Student: The target is a RusA family crossover junction endodeoxyribonuclease from Streptococcus: MKLTLNIEPKPQSRPRLAVVRGRASAYEKNDMRLWRRQCALLVRNQWKGKKHDAALKVKATFYIKPTKQLLNTKYKRPMLEAETIPVATLPDTDNYIKSLFDSISDAGCVWTDDGRVSEIWAKKVYSLNPRIEVEIEELHE

The starting design is a 66-residue minibinder: EEVKFNSSSEFYDFLGEDFRILAEEPDSLYFRRKDDNGEDVVYRLFARPDADGSTSLYARRSRYRQ

A model of the two together, with the target as the first chain:
């Protein structure tokens, strides 16, 4: 099943250490929590399938907003429009996978646990239409 | 009336700095923010399909009771 999530991809941020009343603690920024909630609402609204409890394959494409330099590079515009220019800079792709998987789990309707995911294919590309496309399928033995 | 968000940035701008999450439900997020007069207003954040088949995030005033 394929989902199109109209939200700008956001990589998982590192927990920050803070001193709260003389104790060190780790906490997640509010923007990360709110991003995951937005993404989970989008997943919940679109998901029409069963809640998977079997081994899964996931394909994810992260569509990343172009840099100003890329937007101003006329000869690359057709490739940008075709969404074929790979993103080869930070943030790392695995951080995008983490925030996506956490959001899918929070939606509560797609899988029992993200540990069911046995195969992952992911890429990040530049796009004039930032979004996440994700396909989720059961693996056959 | 509904407010449609085209990006996460628009949602964060809508929230402002003085907001509070009231409840998280499977299909909704209830939050409180200050309006232009500085008064607390409760909203429901939710997803809805648009006419073109895409899905967007919206906020609408709500009577969520704590």
């Amino acid at each position: 099943m394929k989902l199109t999530l109209n939200i700008e991809p956001k990589p998982q941020s590192r927990p920050r250490l803070a001193v709260v009343r003389g104790r060190a603690s780790a906490y997640e920024k509010n923007d990360m929590r709110l991003w995951r909630r937005q993404c989970a609402l989008l997943v919940r609204n679109q998901w029409k399938g069963k809640k998977h409890d079997a081994a899964l394959k996931v394909k994810a494409t992260f569509y990343i907003k172009p840099t100003k330099q890329l937007l101003n590079t006329k000869y690359k515009r057709p490739m940008l429009e075709a969404e074929t220019i790979p993103v080869a800079t930070l943030p790392d792709t695995d951080n995008y996978i983490k925030s996506l998987f956490d959001s899918i789990s929070d939606a509560g309707c797609v899988w029992t646990d993200d540990g069911r995911v046995s195969e992952i294919w992911a890429k990040k590309v530049y796009s004039l239409n930032p979004r996440i496309e994700v396909e989720i399928e059961e693996l056959h033995e | 009336e509904e407010v449609k968000f085209n990006s996460s940035s628009e949602f964060y701008d809508f929230l402002g700095e003085d907001f509070r999450i009231l409840a998280e439900e499977p299909d909704s997020l209830y939050f409180r923010r200050k309006d232009d007069n500085g008064e607390d207003v409760v909203y429901r954040l939710f997803a809805r399909p648009d006419a073109d088949g895409s899905t967007s995030l919206y906020a609408r005033r709500s009577r969520y009771r704590q």

How does it sit?

Tutor: All structures and outcomes here are computed, with no experimental support. The binder's sheet lies against a target helix, with L45, A47, T55 and L57 covering target Q38, L41, L42, N45 and Q46. The binder's helical F11 and Y12 and loop residue F19 gather around target L34.

Student: The first trial makes the substitutions F19Y, R48K and P49T. F19 rests on target L34, while the other two graze target N45. What happens?

Tutor: The predicted effect is positive, so this becomes the parent, the design that further trials build on. Y19 keeps target L34, and T49 hydrogen-bonds to target N45. That bond, impossible for proline's side chain, may help, though no substitution is isolated.

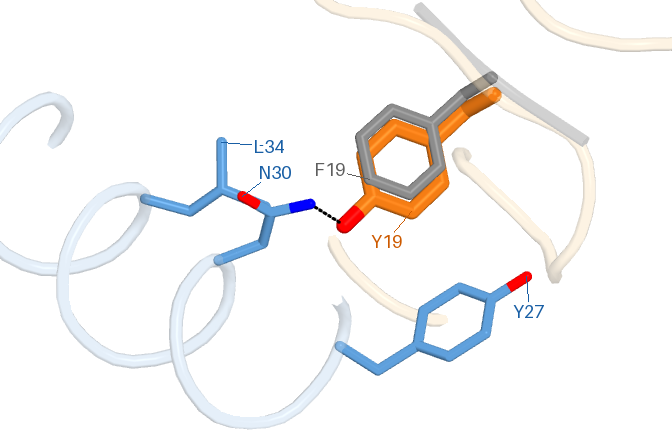
F19Y near target Y27, N30 and L34, with the old side chain gray, the new orange and the target blue. Dashes in these pictures mark polar contacts in a single prediction; the discussion ignores those that don't recur across predictions.

Student: What about S8A, Y12Q and F46T? In the helix, S8 hydrogen-bonds to target E8 and Y12 contacts target L34; strand residue F46 brushes target L41.

Tutor: Computed binding goes down sharply. A8 only grazes target I7, and Q12 and T46 have no lasting target contact. Losing a hydroxyl bond and two aromatic rings probably costs too much.

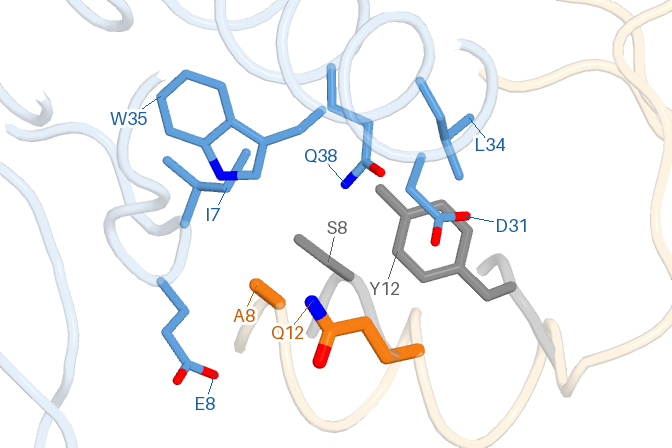
S8A and Y12Q near target E8, L34 and W35.

Student: And I21Y with L45M? These strand residues lie against target L34 and L41, respectively.

Tutor: This is expected to be a much weaker binder. Y21 meets target R37, M45 meets target Q38, and Y19 loses target L34. The longer side chains seem to pull packing away from both target leucines.

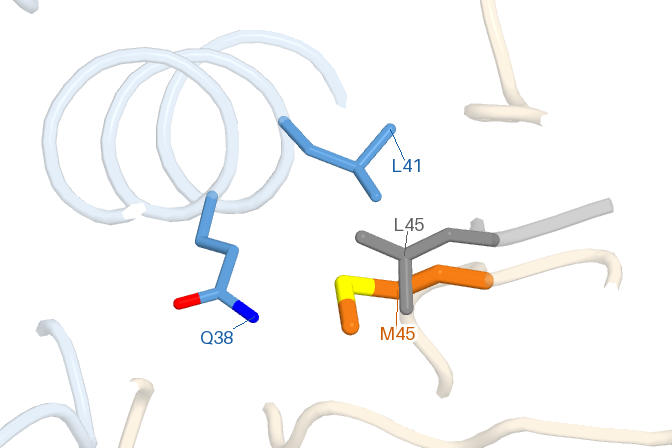
L45M beside target Q38 and L41.

Student: Next come E24L, L29R and L45I, in the sheet. E24 forms a salt bridge with target R37, L29 leans on that arginine, and L45 contacts target L41.

Tutor: They are predicted to destabilize the complex severely, and no reliable pose emerges. Removing an acid and adding a positive charge beside an arginine is a plausible cause.

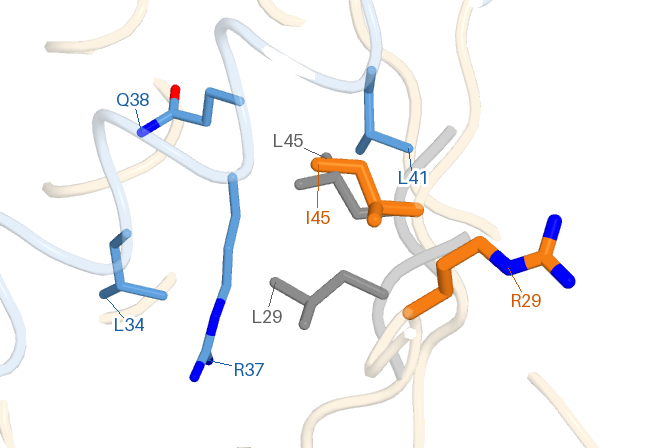
L45I and L29R overlaid on the parent's pose, near target R37 and L41.

Student: How do D27W and S56Y fare? Loop residue D27 skims target L41 and R44, and strand residue S56 skims target L42.

Tutor: The pair is predicted to boost binding and joins the parent. W27 lies against target R44 and Y56 against target N6, although P26 and A47 each lose a packing contact. Broad rings suit flat guanidinium and amide groups, so either could contribute.

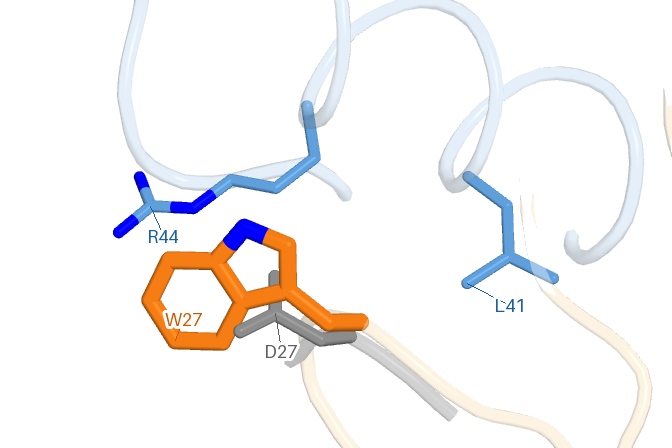
D27W beside target L41 and R44.

Student: What of P26M, W27D and K48H? W27 covers target R44, which P26 hardly reaches, and K48 grazes target N45.

Tutor: Computed binding is about level, and the parent stays. D27 lets go of target R44, but M26 takes it up, perhaps compensating for the missing ring.

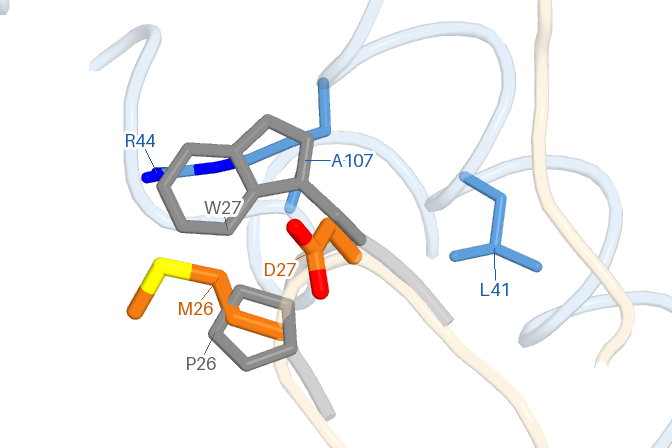
P26M and W27D near target L41, R44 and A107.

Student: Then A47G and T55A, both in strands? A47 contacts target L42 and N45, and T55 contacts target N6, N45 and Q46.

Tutor: The predicted effect is negative. G47 keeps its backbone bond to target N45 but loses its packing, while A55 pairs backbones with target T4 and N6. The lost methyl at 47 is a likely cost, and glycine may loosen the strand.

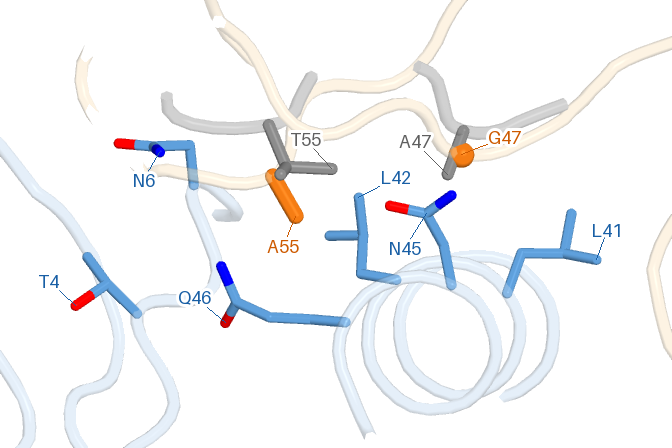
T55A and A47G near target T4, N6, L42 and N45.

Student: Suppose A47G comes with L15K, at a helix position just touching target L34?

Tutor: Computed binding drops steeply. G47 again loses its packing, and K15 settles against target L34 while Y12 leaves it. A charge in that hydrophobic cluster may compound the glycine's cost.

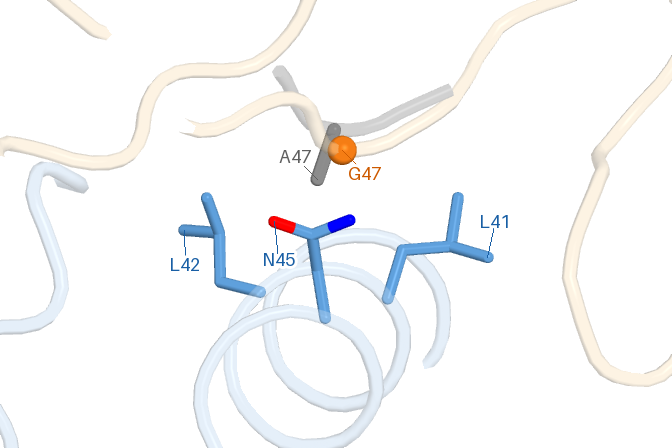
A47G beside target L41, L42 and N45.

Student: And A47T with T49K? Both old residues hydrogen-bond to target N45, A47 through the backbone.

Tutor: These are predicted to diminish binding greatly. T47 still packs and bonds to target N45, but K49 makes no stable contact. The lost bond at 49 may matter, or a branched residue may fit poorly at 47.

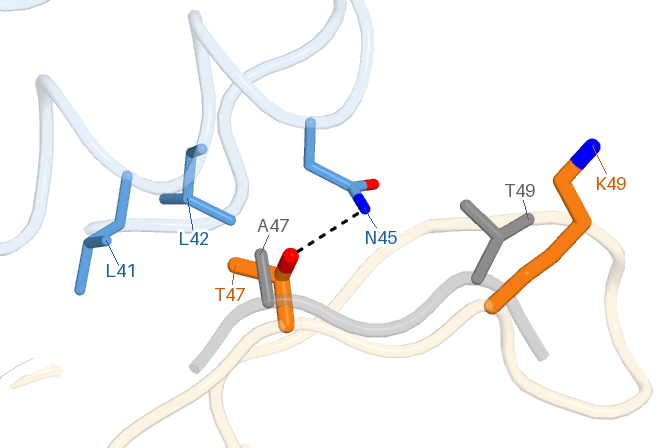
A47T and T49K near target L41, L42 and N45.

Student: What about E10D, E17Y and T55S? Neither glutamate has a steady partner on the target, while T55 rests on target N45 and Q46.

Tutor: A weaker binder is expected. D10 and Y17 stay off the interface; S55 hydrogen-bonds to target N45, and A47 loses its backbone bond there. That exchange might hurt, but the contacts don't settle it.

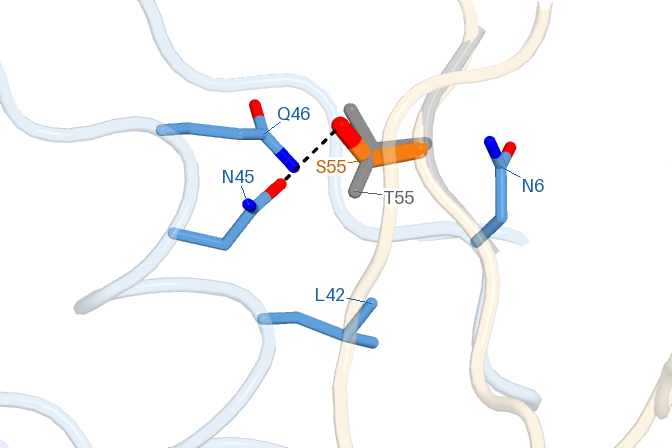
T55S among target N6, L42, N45 and Q46.

Student: Next are F11S, Y19I and K48L. F11 sits on target Q38, Y19 on target L34, and K48 brushes target N45.

Tutor: The predicted effect is strongly negative. The binder cannot be placed with confidence, so new contacts are unknown. The two rings may support both the interface and the binder's fold.

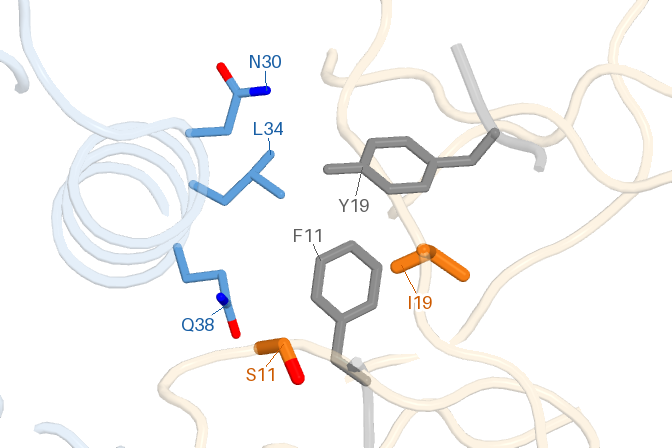
Y19I and F11S overlaid on the parent's pose, near target N30, L34 and Q38.

Student: How about E24I and Y56L? In this parent, E24 forms a salt bridge with target R33, and Y56 lies on target N6.

Tutor: Computed binding falls a long way, again without a trustworthy pose. Isoleucine cannot pair with arginine's charge, which suggests the acid matters, though Y56L may share the blame.

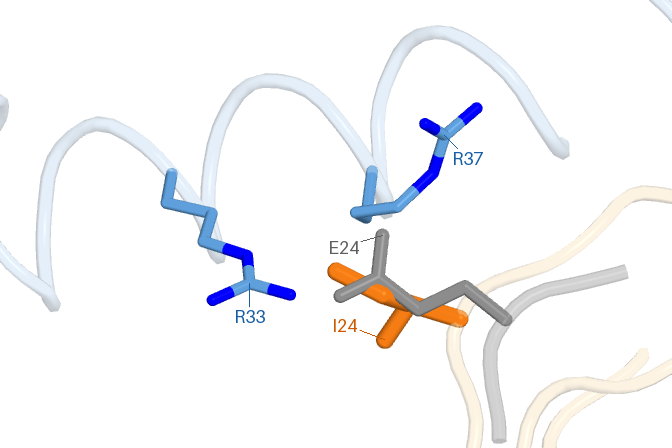
E24I overlaid on the parent's pose, near target R33 and R37.

Student: What if W27D and T55S come together, changing the residues on target R44 and on target N45 and Q46?

Tutor: The predicted effect is roughly neutral, so the parent is kept. P26 takes over target R44, and S55 bonds to target N45 as T49 stops doing so. Neighbors apparently stand in for one another.

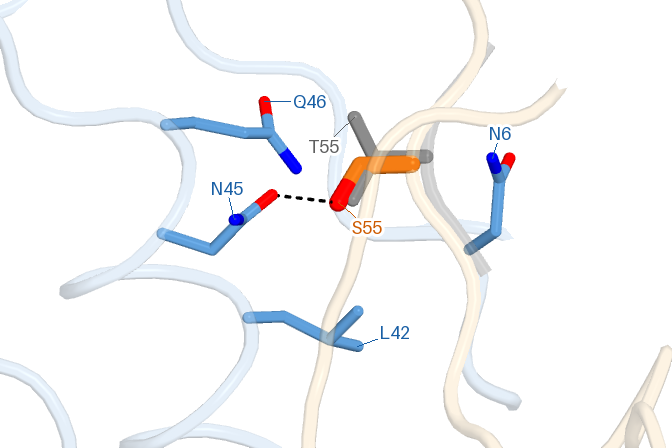
T55S beside target N6, L42, N45 and Q46.

Student: And P26F, L45W and K48Q? L45 presses on target L41; the other two make only glancing contact.

Tutor: The set is predicted to destabilize the complex badly. No dependable pose remains, but tryptophan may simply be too bulky where two leucines met.

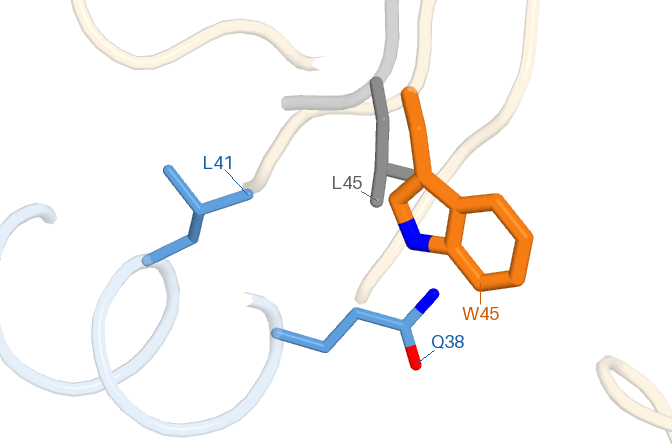
L45W near target Q38 and L41.

Student: What happens with E25Q and L57F? E25 skims target L41, while L57 nestles among target Q38, L41 and L42.

Tutor: Expect a far weaker binder. F57 reaches the same three residues, but L45 loses target L41, A47 loses target L42, and Y12 loses target L34. The larger ring probably props the surfaces apart.

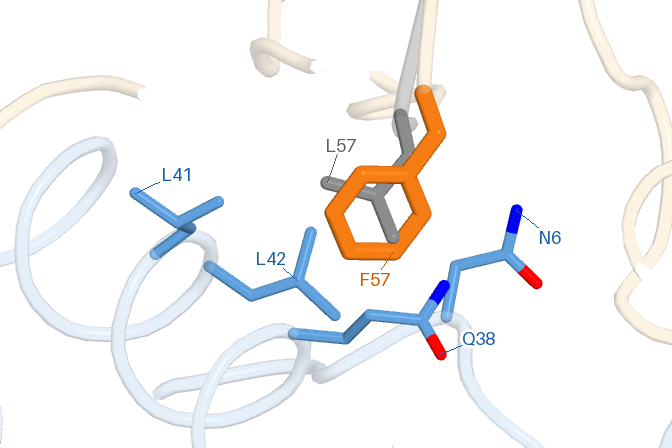
L57F among target N6, Q38, L41 and L42.

Student: Then S8Y, E24D and L29V? S8 bonds to target E8, E24 pairs with target R33, and L29 grazes target L34 and L41.

Tutor: Computed binding goes down heavily. Yet Y8 lies against target E8 and W35, D24 forms a salt bridge with target R37, and V29 touches that arginine too. Beyond the lost serine bond, the contacts offer little explanation.

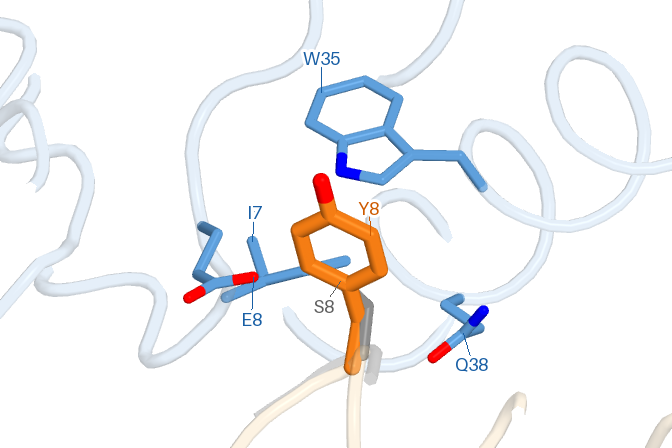
S8Y near target I7, E8, W35 and Q38.

Student: What about E24P with L57A? That changes the partner of target R33 and the leucine on target Q38, L41 and L42.

Tutor: They are predicted to diminish binding drastically. The binder adopts a different pose, with A57 on target L17 and P24 scarcely reaching target R33. Losing both a charge pair and a hydrophobic anchor probably unseats it, and proline may distort the strand.

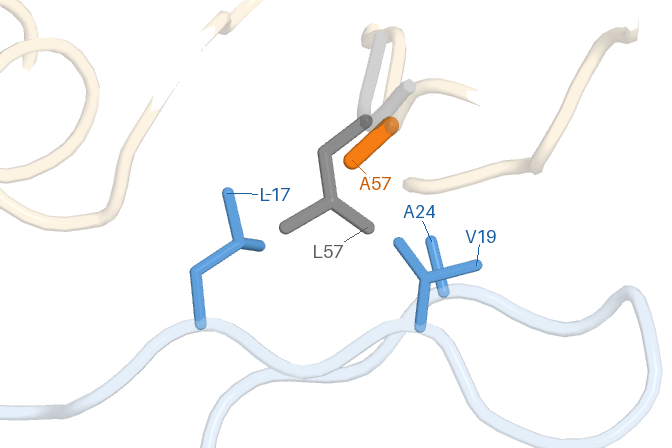
L57A with the old binder overlaid on the new pose, near target L17, V19 and A24.

Student: And T55A with Y56S? T55 has a backbone bond to target N6 and rests on target N45 and Q46; Y56 covers target N6.

Tutor: This pair is predicted to stabilize the complex, giving a new parent. A55 pairs backbones with target T4 and N6 and contacts target L42 and Q46, while S56 hydrogen-bonds to target N6. T49 and G53 gain backbone bonds to target N45 and Q46. Smaller side chains may let the strands close up. T55A also appeared in the losing trial with A47G, but here A47 keeps its methyl.

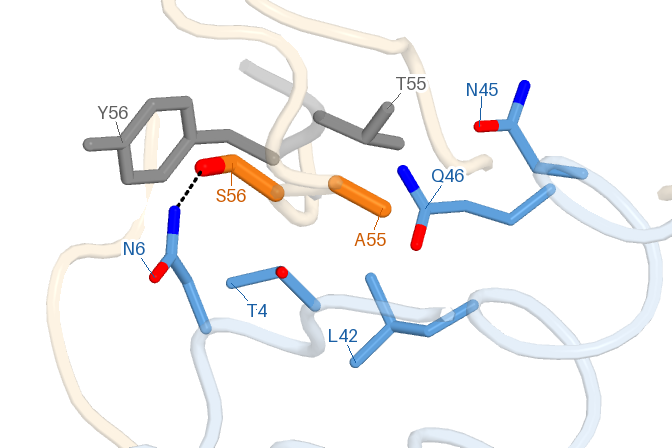
T55A and Y56S near target T4, N6, L42, N45 and Q46.

Student: How about L15K with W27D? L15 brushes target L34, and W27 lies on target R44.

Tutor: Computed binding goes down. K15 contacts target L34, and P26 replaces W27 against target R44. Since W27D was tolerated in other combinations, lysine beside a hydrophobic patch is the likelier cause.

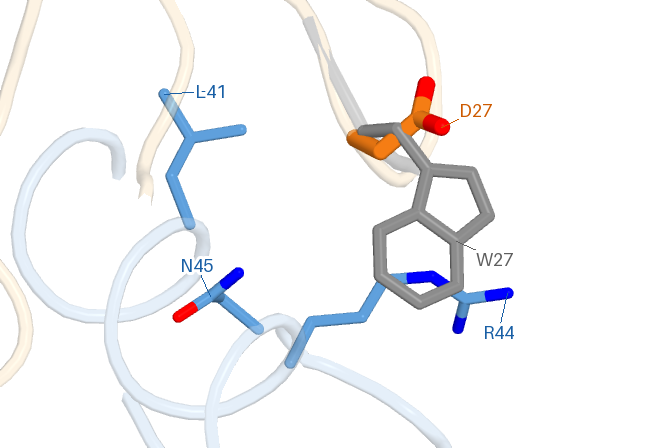
W27D beside target L41, R44 and N45.

Student: Which design comes out best overall?

Tutor: The one carrying F19Y, D27W, R48K, P49T and T55A, with position 56 back to serine. Its modelled interface is confident, with Y19 now hydrogen-bonding to target N30, and it is expected to be a much stronger binder than the start.

Its sequence is: EEVKFNSSSEFYDFLGEDYRILAEEPWSLYFRRKDDNGEDVVYRLFAKTDADGSASLYARRSRYRQ

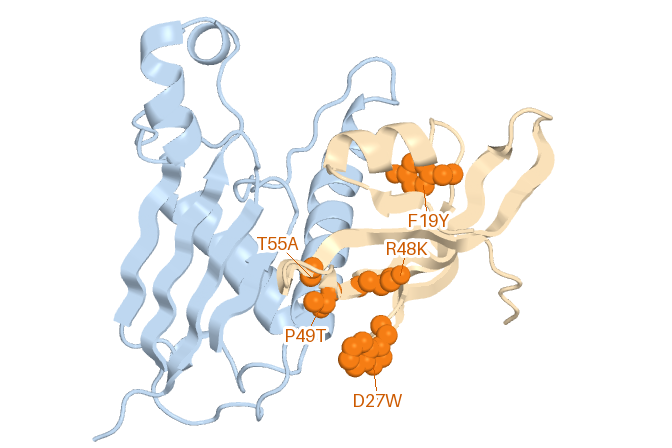
The final complex, with the target pale blue, the binder pale orange and side chains that differ from the start as orange spheres.

Student: So what does this target want from a binder?

Tutor: The predictions favor a closely fitted hydrophobic center on target L41 and L42: leucines at binder positions 45 and 57, and alanine at 47. Beside it, they favor T49 bonding to target N45, and small residues at 55 and 56, where the binder pairs with the target's strand at T4 and N6. Aromatics at 11, 12 and 19 suit the region around target L34, and glutamate at 24 suits target R33 and R37. Target R44 accepts packing from binder position 26 or 27.

The substitutions came in groups, so individual roles remain inferences. Still, the predictions argue against enlarging 45 or 57, shrinking 57, putting glycine at 47, placing lysine at 15 or 49, and giving up the serine at 8 or the acid at 24.